# Shaping a nanobody against an Azospirillum helix-turn-helix protein

A lone tryptophan sits on a helix near the end of our target, a helix-turn-helix domain-containing protein from Azospirillum. With hydrophobic neighbours and a nearby glutamate, it forms the site where the starting nanobody is modelled to sit.

Target: MGDSANGRGGKPHGEALADDMLEGAEQIGAFMGLKPRQVYHLQDKLPVFQIGAKLFARKSTIVRWIAEQEGRAAQ

Starting nanobody: QVQLVESGGGLVRTGGSLRLSCAASGSDVIILSAKWYRQAPGLQREWIATINRLGLNKYASSVEGRFTGSRENEETVYLYLNNLEPEDTAVYYCEVGDLVTGKNYWGQGTQVTVSS

Structure prediction before any mutation:
């Protein structure tokens, strides 16, 4: 089926990388339902990275990561 | 020590509704995801729902449209069972993945009985 139905997944126009990025513990926490203090405290367990003094995460990375945790049941 | 307690089961008529809850007892757990299973007498345990922290929930086809899960807070997840049928009679279990420990925990189950 080579229908050229590219975009058949229904994605809107490409969201810029900046729209996928969460900057700072407040944005990361809001996305994950965590308080900023929890984000800092648990940063070694979360898919976040640091540039300078600030934490960042990509929404897409968090989504993929949580799906992986769900697949790891019984660890 | 994280301990999970399922509750909210009971006897209900066909077409009825129940709200099951899965709560971490005496813990500082942060629920990353919760999976609901059920087991009818003589049958294998069946996965029925996954509720995660991001609200990206999934349901088995046998319950989709009738069951809805939600996370209430850090320690409690609900499963709303609507339009119940006798075939939904089972012990319902939850398995919770805790962000802090990185481990999964099981509850003891809660009985749901649907009468005609």
């Amino acid at each position: 089926m080579g229908d050229s139905a590219n975009g058949r997944g229904g994605k809107p126009h490409g969201e810029a990388l900046a729209d996928d990025m969460l900057e700072g513990a407040e944005q990361i926490g809001a996305f994950m339902g965590l308080k900023p203090r929890q984000v800092y405290h648990l940063q070694d367990k979360l898919p976040v990275f640091q540039i300078g003094a600030k934490l960042f995460a990509r929404k897409s990375t968090i989504v993929r990561w949580i799906a992986e945790q769900e697949g790891r049941a019984a660890q | 020590q994280v301990q999970l307690v399922e509750s909210g089961g009971g006897l209900v008529r066909t077409g009825g509704s129940l709200r099951l809850s899965c709560a971490a007892s005496g813990s500082d757990v942060i629920i990353l995801s919760a999976k609901w299973y059920r087991q009818a007498p003589g049958l294998q345990r069946e996965w029925i729902a996954t509720i995660n922290r991001l609200g990206l929930n999934k349901y088995a086809s046998s319950v989709e449209g009738r069951f809805t899960g939600s996370r209430e807070n850090e320690e409690t997840v609900y499963l709303y069972l609507n339009n119940l049928e006798p075939e939904d009679t089972a012990v319902y279990y939850c398995e919770v993945g805790d962000l802090v420990t990185g481990k999964n925990y099981w509850g003891q189950g809660t009985q749901v009985t649907v009468s005609s």

Structures and outcomes here are computed rather than measured, with each change in binding reflecting how a predictive model rates the mutant's interface. Numbering runs sequentially along each chain, without an antibody scheme. Every replacement is made in the best nanobody so far, called the incumbent.

1. What happens with glutamate in place of Asn52 and methionine in place of Arg53? In CDR2, Asn52 touches target Ile66 and hydrogen-bonds to Glu70, while Arg53 bonds to the target backbone at Met32 and Gly33. The modelled interaction gets weaker. No reliable pose emerges, but the new glutamate may repel Glu70, and methionine's side chain cannot donate hydrogen bonds.

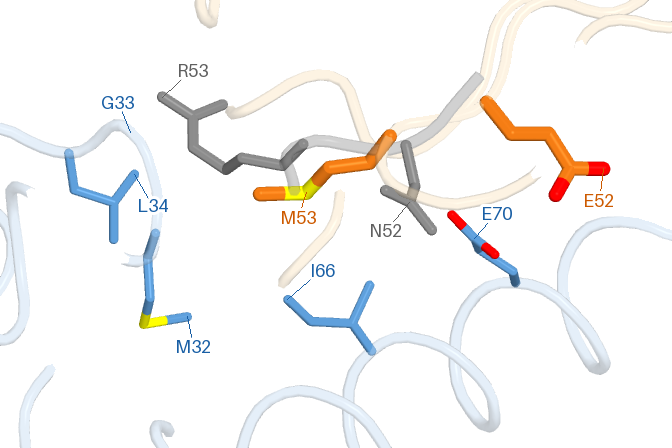
Glutamate for Asn52 and methionine for Arg53 near target Met32, Gly33 and Glu70, with old side chains gray, new ones orange and target residues blue. Each close-up shows one of several predicted models, with close polar atoms joined by dashes; the text follows the consensus of the predictions, so the two can differ.

2. How about aspartate in place of Leu32 and isoleucine in place of Leu56? Leu32, in CDR1, rests against target Trp65, Ile66 and Gln69; Leu56, in CDR2, meets Val63. This is predicted to be very damaging. The nanobody's placement becomes uncertain, plausibly because burying a charge against hydrophobic residues is costly.

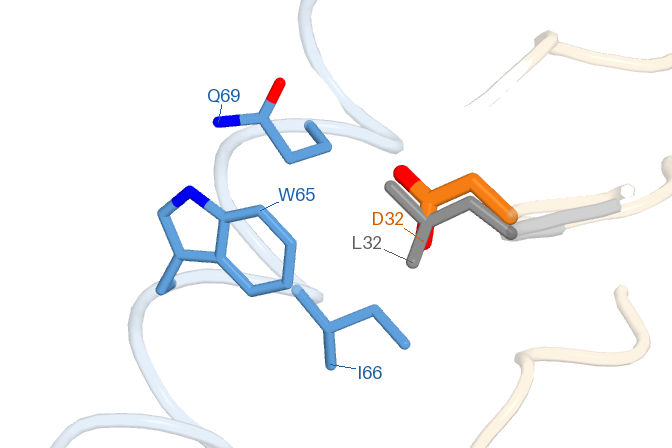
Aspartate for Leu32, overlaid on the earlier pose beside target Trp65, Ile66 and Gln69.

3. What do histidine in place of Ile30 and phenylalanine in place of Asn104 do? Ile30, in CDR1, touches target Leu34, and Asn104, in CDR3, touches Ala73. The pair is predicted to be damaging. Without a dependable structure the cause is unclear, though polar histidine may suit Leu34 less well.

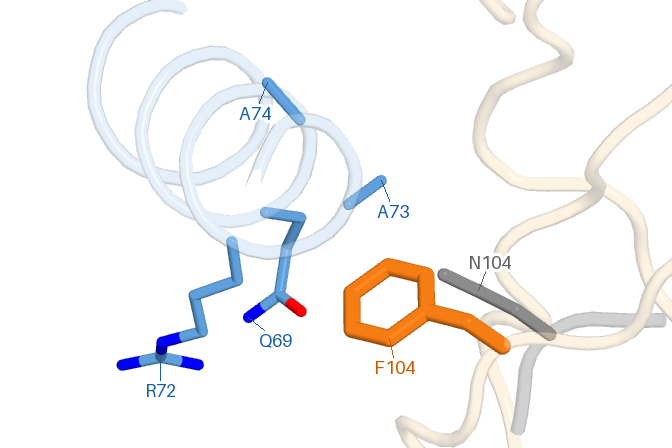
Phenylalanine for Asn104 near target Gln69, Arg72 and Ala73.

4. What follows from leucine in place of Ile30 and glutamine in place of Leu54? Ile30 meets target Leu34, while CDR2's Leu54 nestles among Phe31, Met32, Ile62, Val63 and Ile66. The modelled interaction gets much weaker. There is no clear pose, and a polar amide in that greasy pocket is the likelier cause.

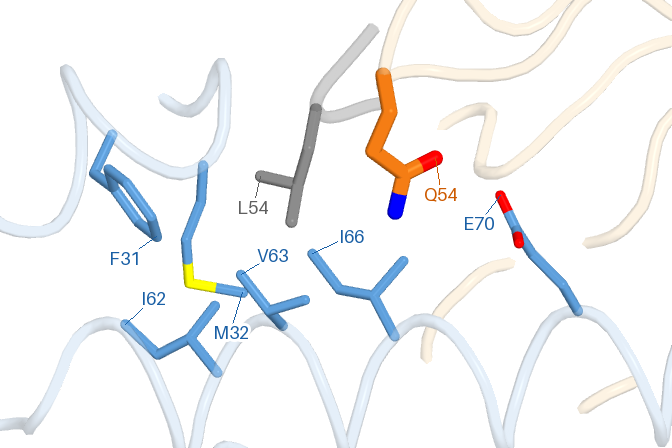
Glutamine for Leu54 among target Phe31, Met32, Ile62, Val63 and Ile66.

5. How does the nanobody fare with aspartate in place of Lys35 and proline in place of Val100? CDR1's Lys35 hydrogen-bonds to the backbone of target Glu70, and CDR3's Val100 bonds through its own backbone to target Lys45. The mutant is predicted to be advantageous and becomes the incumbent. Asp35 touches Glu70 and bonds to the backbone of target Gly71; Pro100 keeps the Lys45 bond and adds target Leu42. Elsewhere, nanobody Lys58 forms a salt bridge with Glu70 and Trp47 meets target Arg72, while Ser33 and Leu54 lose some packing. Proline may steady the loop, but neither replacement is tested alone.

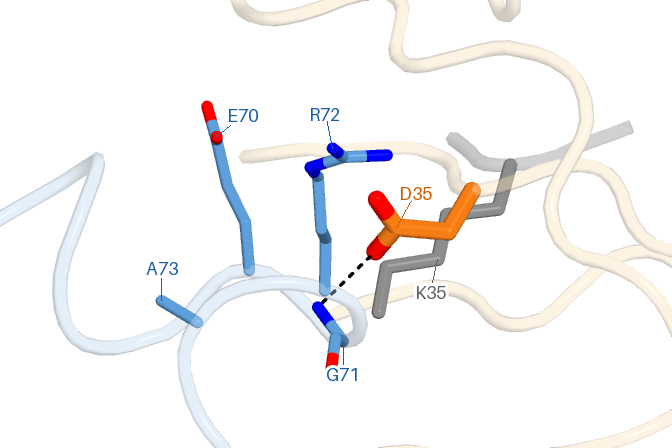
Aspartate for Lys35 beside target Glu70, Gly71 and Arg72.

6. What about glycine in place of Thr50 and tyrosine in place of Leu56? These CDR2 residues lean on target Glu70 and Val63, respectively. The result is a far weaker modelled interaction, with no settled pose. Glycine may remove support beside Glu70, and tyrosine may crowd Val63.

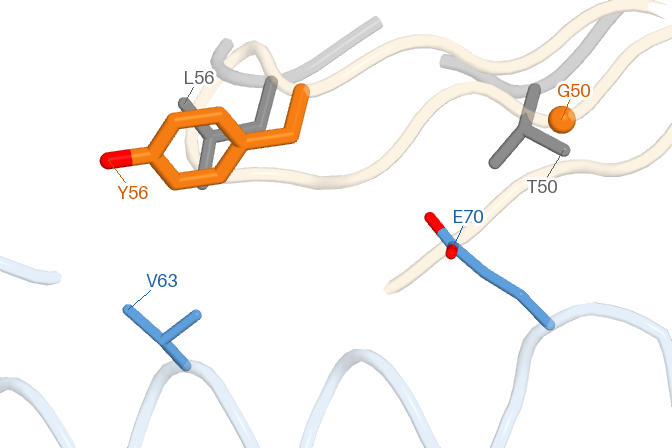
Glycine for Thr50 and tyrosine for Leu56 with target Glu70 and Val63.

7. What comes of phenylalanine in place of Leu56 and proline in place of Leu99? Leu56 contacts target Val63, while CDR3's Leu99 lies among Leu42, Leu46 and Trp65. Together they are predicted to be severely damaging. No trustworthy arrangement appears; proline could distort the loop and lose leucine's reach, although the added ring may also contribute.

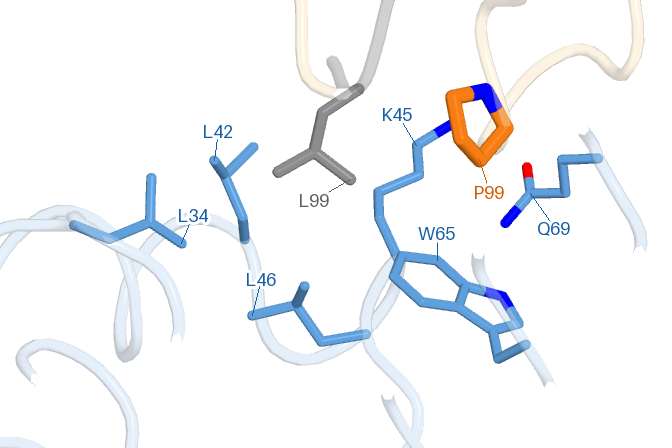
Proline for Leu99, superimposed on the earlier pose near target Leu42, Leu46 and Trp65.

8. And isoleucine in place of Leu54, with threonine in place of Leu99? In this incumbent, Leu54 touches target Phe31, Val63 and Ile66, and Leu99 touches Leu42, Leu46 and Trp65. The modelled interaction weakens sharply, leaving the pose unresolved. Both newcomers branch close to the backbone, which may fit these hollows poorly, and threonine is also shorter and more polar.

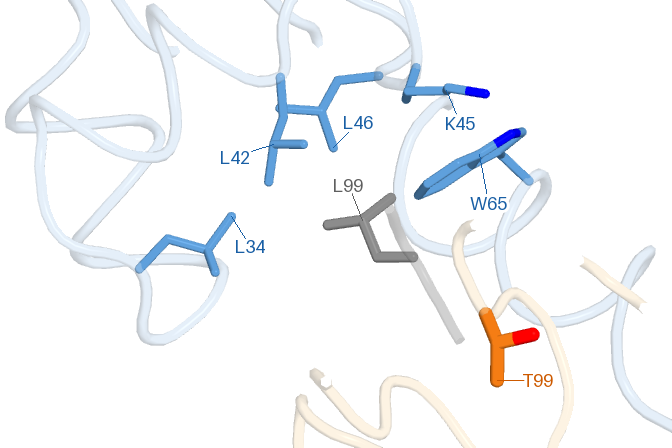
Threonine for Leu99, laid over the earlier pose beside target Leu42, Leu46 and Trp65.

9. What is the effect of leucine in place of Ile30, phenylalanine in place of Ser33 and leucine in place of Gly97? Ile30 contacts target Leu34, CDR1's Ser33 only grazes Gln69 and Glu70, and CDR3's Gly97 has no consistent target partner. The modelled interaction gets stronger, so all three are kept. Leu30 reaches target Gln38 as well as Leu34, and Phe33 lies against Gln69 and Glu70. Leu97 makes no lasting contact, and nanobody Asp35 loses its hold. Fuller CDR1 packing may explain the gain, though the credit cannot be divided.

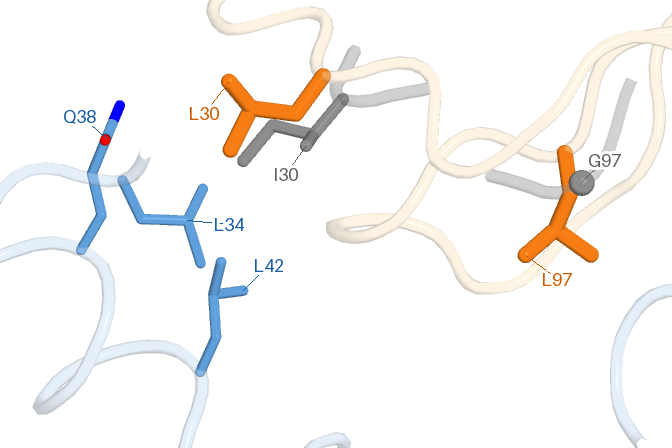
Leucines for Ile30 and Gly97, shown with target Leu34, Gln38 and Leu42.

10. How do phenylalanine in place of Leu30, threonine in place of Arg53 and asparagine in place of Leu54 play out? The originals meet target Leu34 and Gln38, the Met32 and Gly33 backbone, and the Phe31 pocket, respectively. This trio is predicted to be highly damaging. The geometry is uncertain, but threonine probably falls short of arginine's partners, and asparagine brings polarity into a hydrophobic pocket.

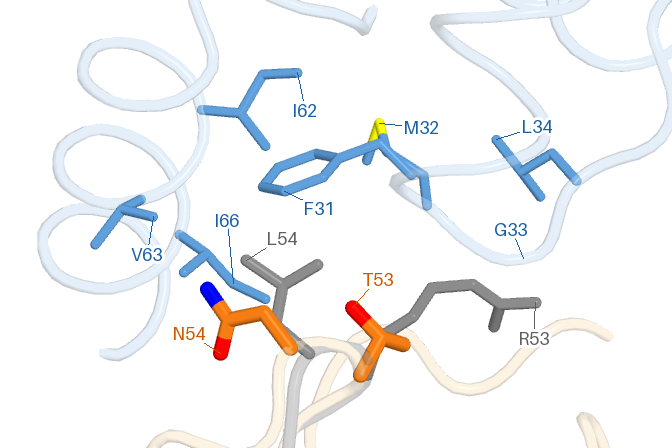
Threonine for Arg53 and asparagine for Leu54, overlaid on the earlier pose near target Phe31, Met32 and Gly33.

11. What changes with valine in place of Leu54 and arginine in place of Leu56? Leu54 fills the target's Phe31 pocket, and Leu56 sits against Val63. A much weaker modelled interaction results. Val54 keeps target Phe31, Met32 and Ile66 but misses Ile62 and Val63, while Arg56 still touches Val63. Nanobody Leu30 and Leu99 also lose Gln38 and Leu42, respectively. Valine seems too short, though arginine's charge may matter too.

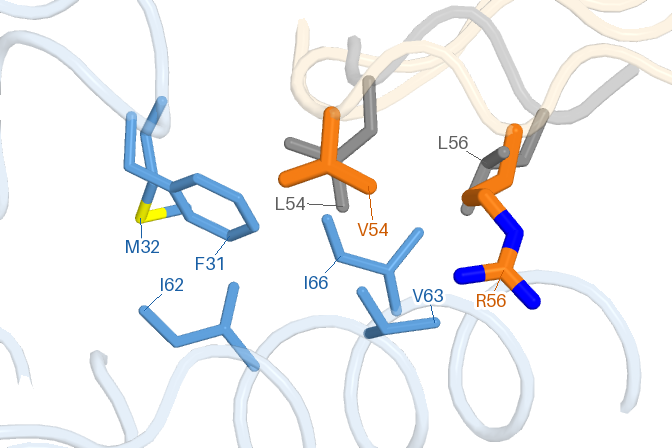
Valine for Leu54 and arginine for Leu56 by target Phe31, Met32, Val63 and Ile66.

12. Where do phenylalanine in place of Leu30 and asparagine in place of Asp35 lead? Leu30 touches target Leu34 and Gln38; Asp35 has no regular contact. The modelled interaction gets weaker. Phe30 trades Gln38 for target Leu42, and Asn35 merely brushes Glu70, Ala73 and Ala74. Nanobody Arg53 loses its packing against Met32, yet hydrogen bonds form to target His41 and Gln38, so the contacts offer no clear explanation.

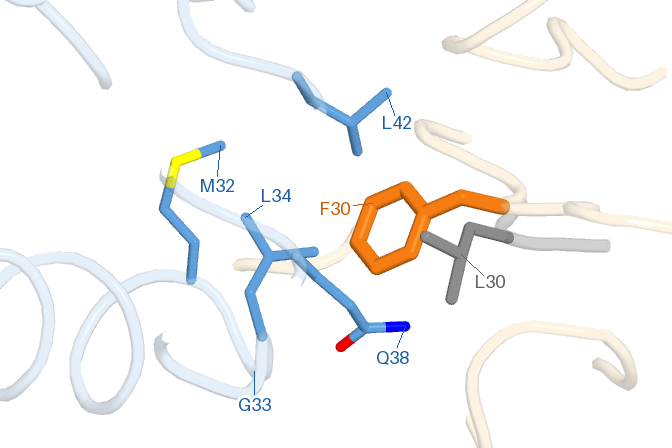
Phenylalanine for Leu30 near target Leu34, Gln38 and Leu42.

13. What of glycine in place of Arg53 and proline in place of Tyr59? Arg53 bonds to the target backbone at Met32 and Gly33, whereas Tyr59, also in CDR2, makes no sustained contact. The mutant is predicted to be very damaging and lacks a convincing pose. Glycine removes the bonding side chain, and proline may disturb the nanobody's own backbone.

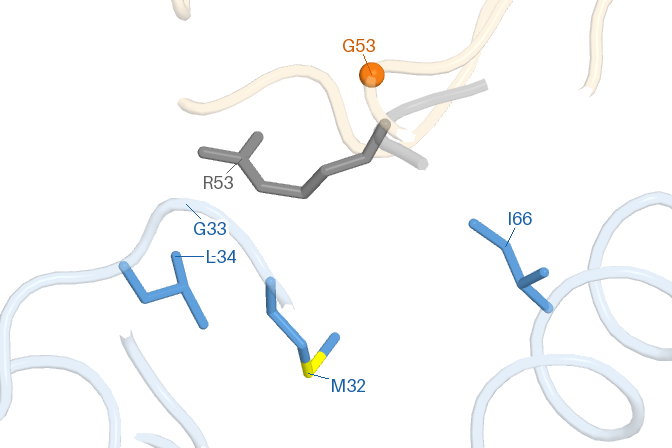
Glycine for Arg53, superimposed on the earlier pose beside target Met32, Gly33 and Leu34.

14. How does lysine in place of Asn52 combine with valine in place of Pro100? Asn52 touches target Ile66 and bonds to Glu70; Pro100 rests on Leu42. The modelled interaction becomes far weaker, with no firm placement. Since the starting design accommodates valine here, suspicion falls on lysine, perhaps too long despite a charge that complements Glu70.

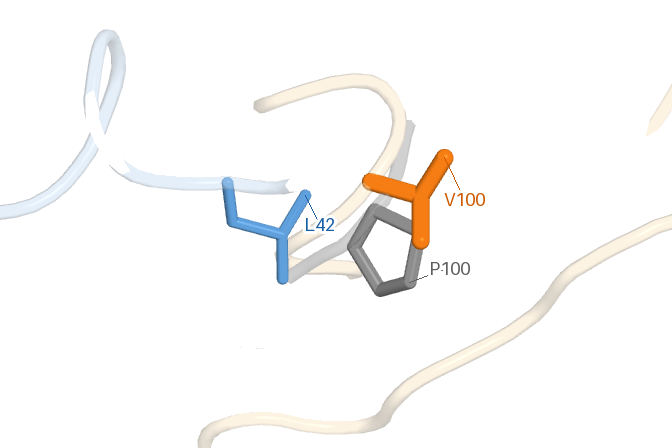
Valine for Pro100 next to target Leu42.

15. What happens with lysine in place of Asp35 and serine in place of Thr101? Asp35 lacks a stable target partner, and CDR3's Thr101 skims target Lys45. The pair is predicted to be advantageous and is carried forward. Lys35 again lies against target Glu70 and bonds to its backbone, while Ser101 still only skims Lys45. The restored contact plausibly helps, hinting that mutant 5 owes its gain to proline or to its different surroundings.

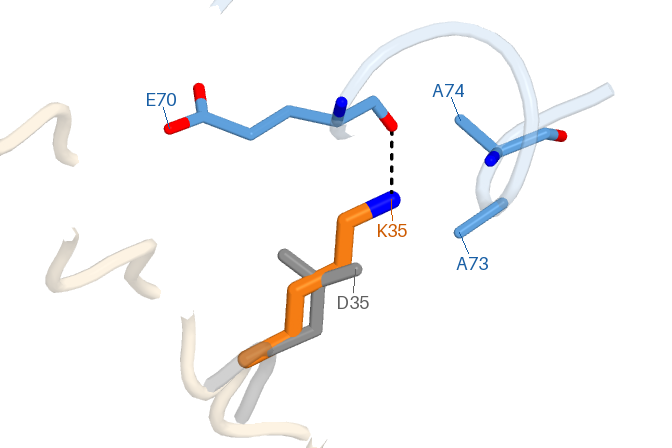
Lysine for Asp35 near target Glu70, Ala73 and Ala74.

16. What do tyrosines in place of Phe33 and Leu99 bring? Phe33 covers target Gln69 and Glu70, and Leu99 contacts Leu42, Leu46 and Trp65. The modelled interaction gets much weaker. Tyr33 loses Gln69; Tyr99 keeps Trp65 and bonds to the backbone of target Lys45 but leaves both leucines. Nanobody Leu30 and Lys35 lose some packing too. The new hydrogen bond apparently cannot repay the poorer fit.

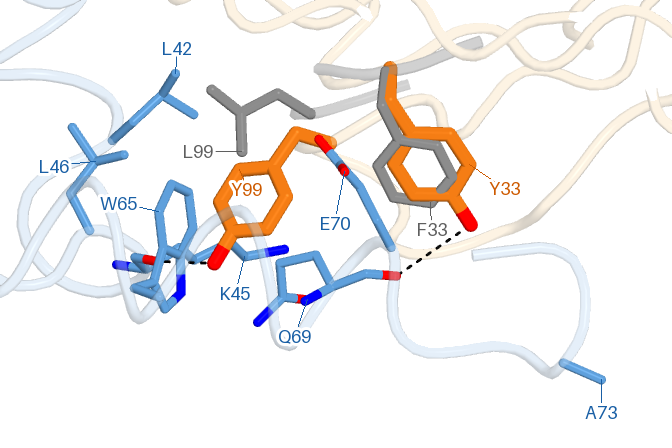
Tyrosines for Phe33 and Leu99 with target Leu42, Lys45, Trp65 and Glu70.

The best design is mutant 15, with a far stronger modelled interaction than the start, although its predicted interface is only moderately certain. It carries Leu30, Phe33, Leu97, Pro100 and Ser101, with the original Lys35 restored.

Final nanobody: QVQLVESGGGLVRTGGSLRLSCAASGSDVLILFAKWYRQAPGLQREWIATINRLGLNKYASSVEGRFTGSRENEETVYLYLNNLEPEDTAVYYCEVLDLPSGKNYWGQGTQVTVSS

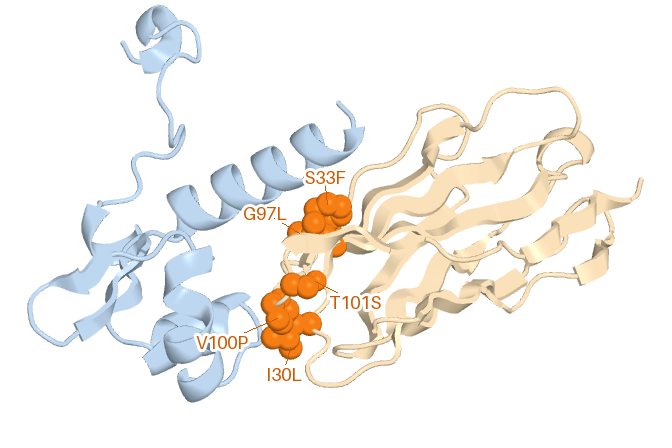
The final complex, with the target pale blue, the nanobody pale orange and side chains that differ from the start as orange spheres.

So what does this target want? The predictions favor three nanobody leucines on its hydrophobic surface: Leu54 in the pocket around Phe31 and Ile66, Leu32 against Trp65, and Leu99 among Leu42, Leu46 and Trp65. Around them, they favor nonpolar packing from Leu30, Phe33, Leu56 and Pro100. Target Glu70 is best served by compact, polar Thr50 and Asn52 alongside positive Lys35 and Lys58, while a long hydrogen-bond donor, Arg53, suits the target backbone at Met32 and Gly33.

Because the replacements come in groups, each preference is an inference. Still, the predictions argue against putting charged, polar, shorter or differently shaped side chains at the three central leucines, adding rings at nanobody positions 30 and 56, placing a charge at 52, or shortening Arg53.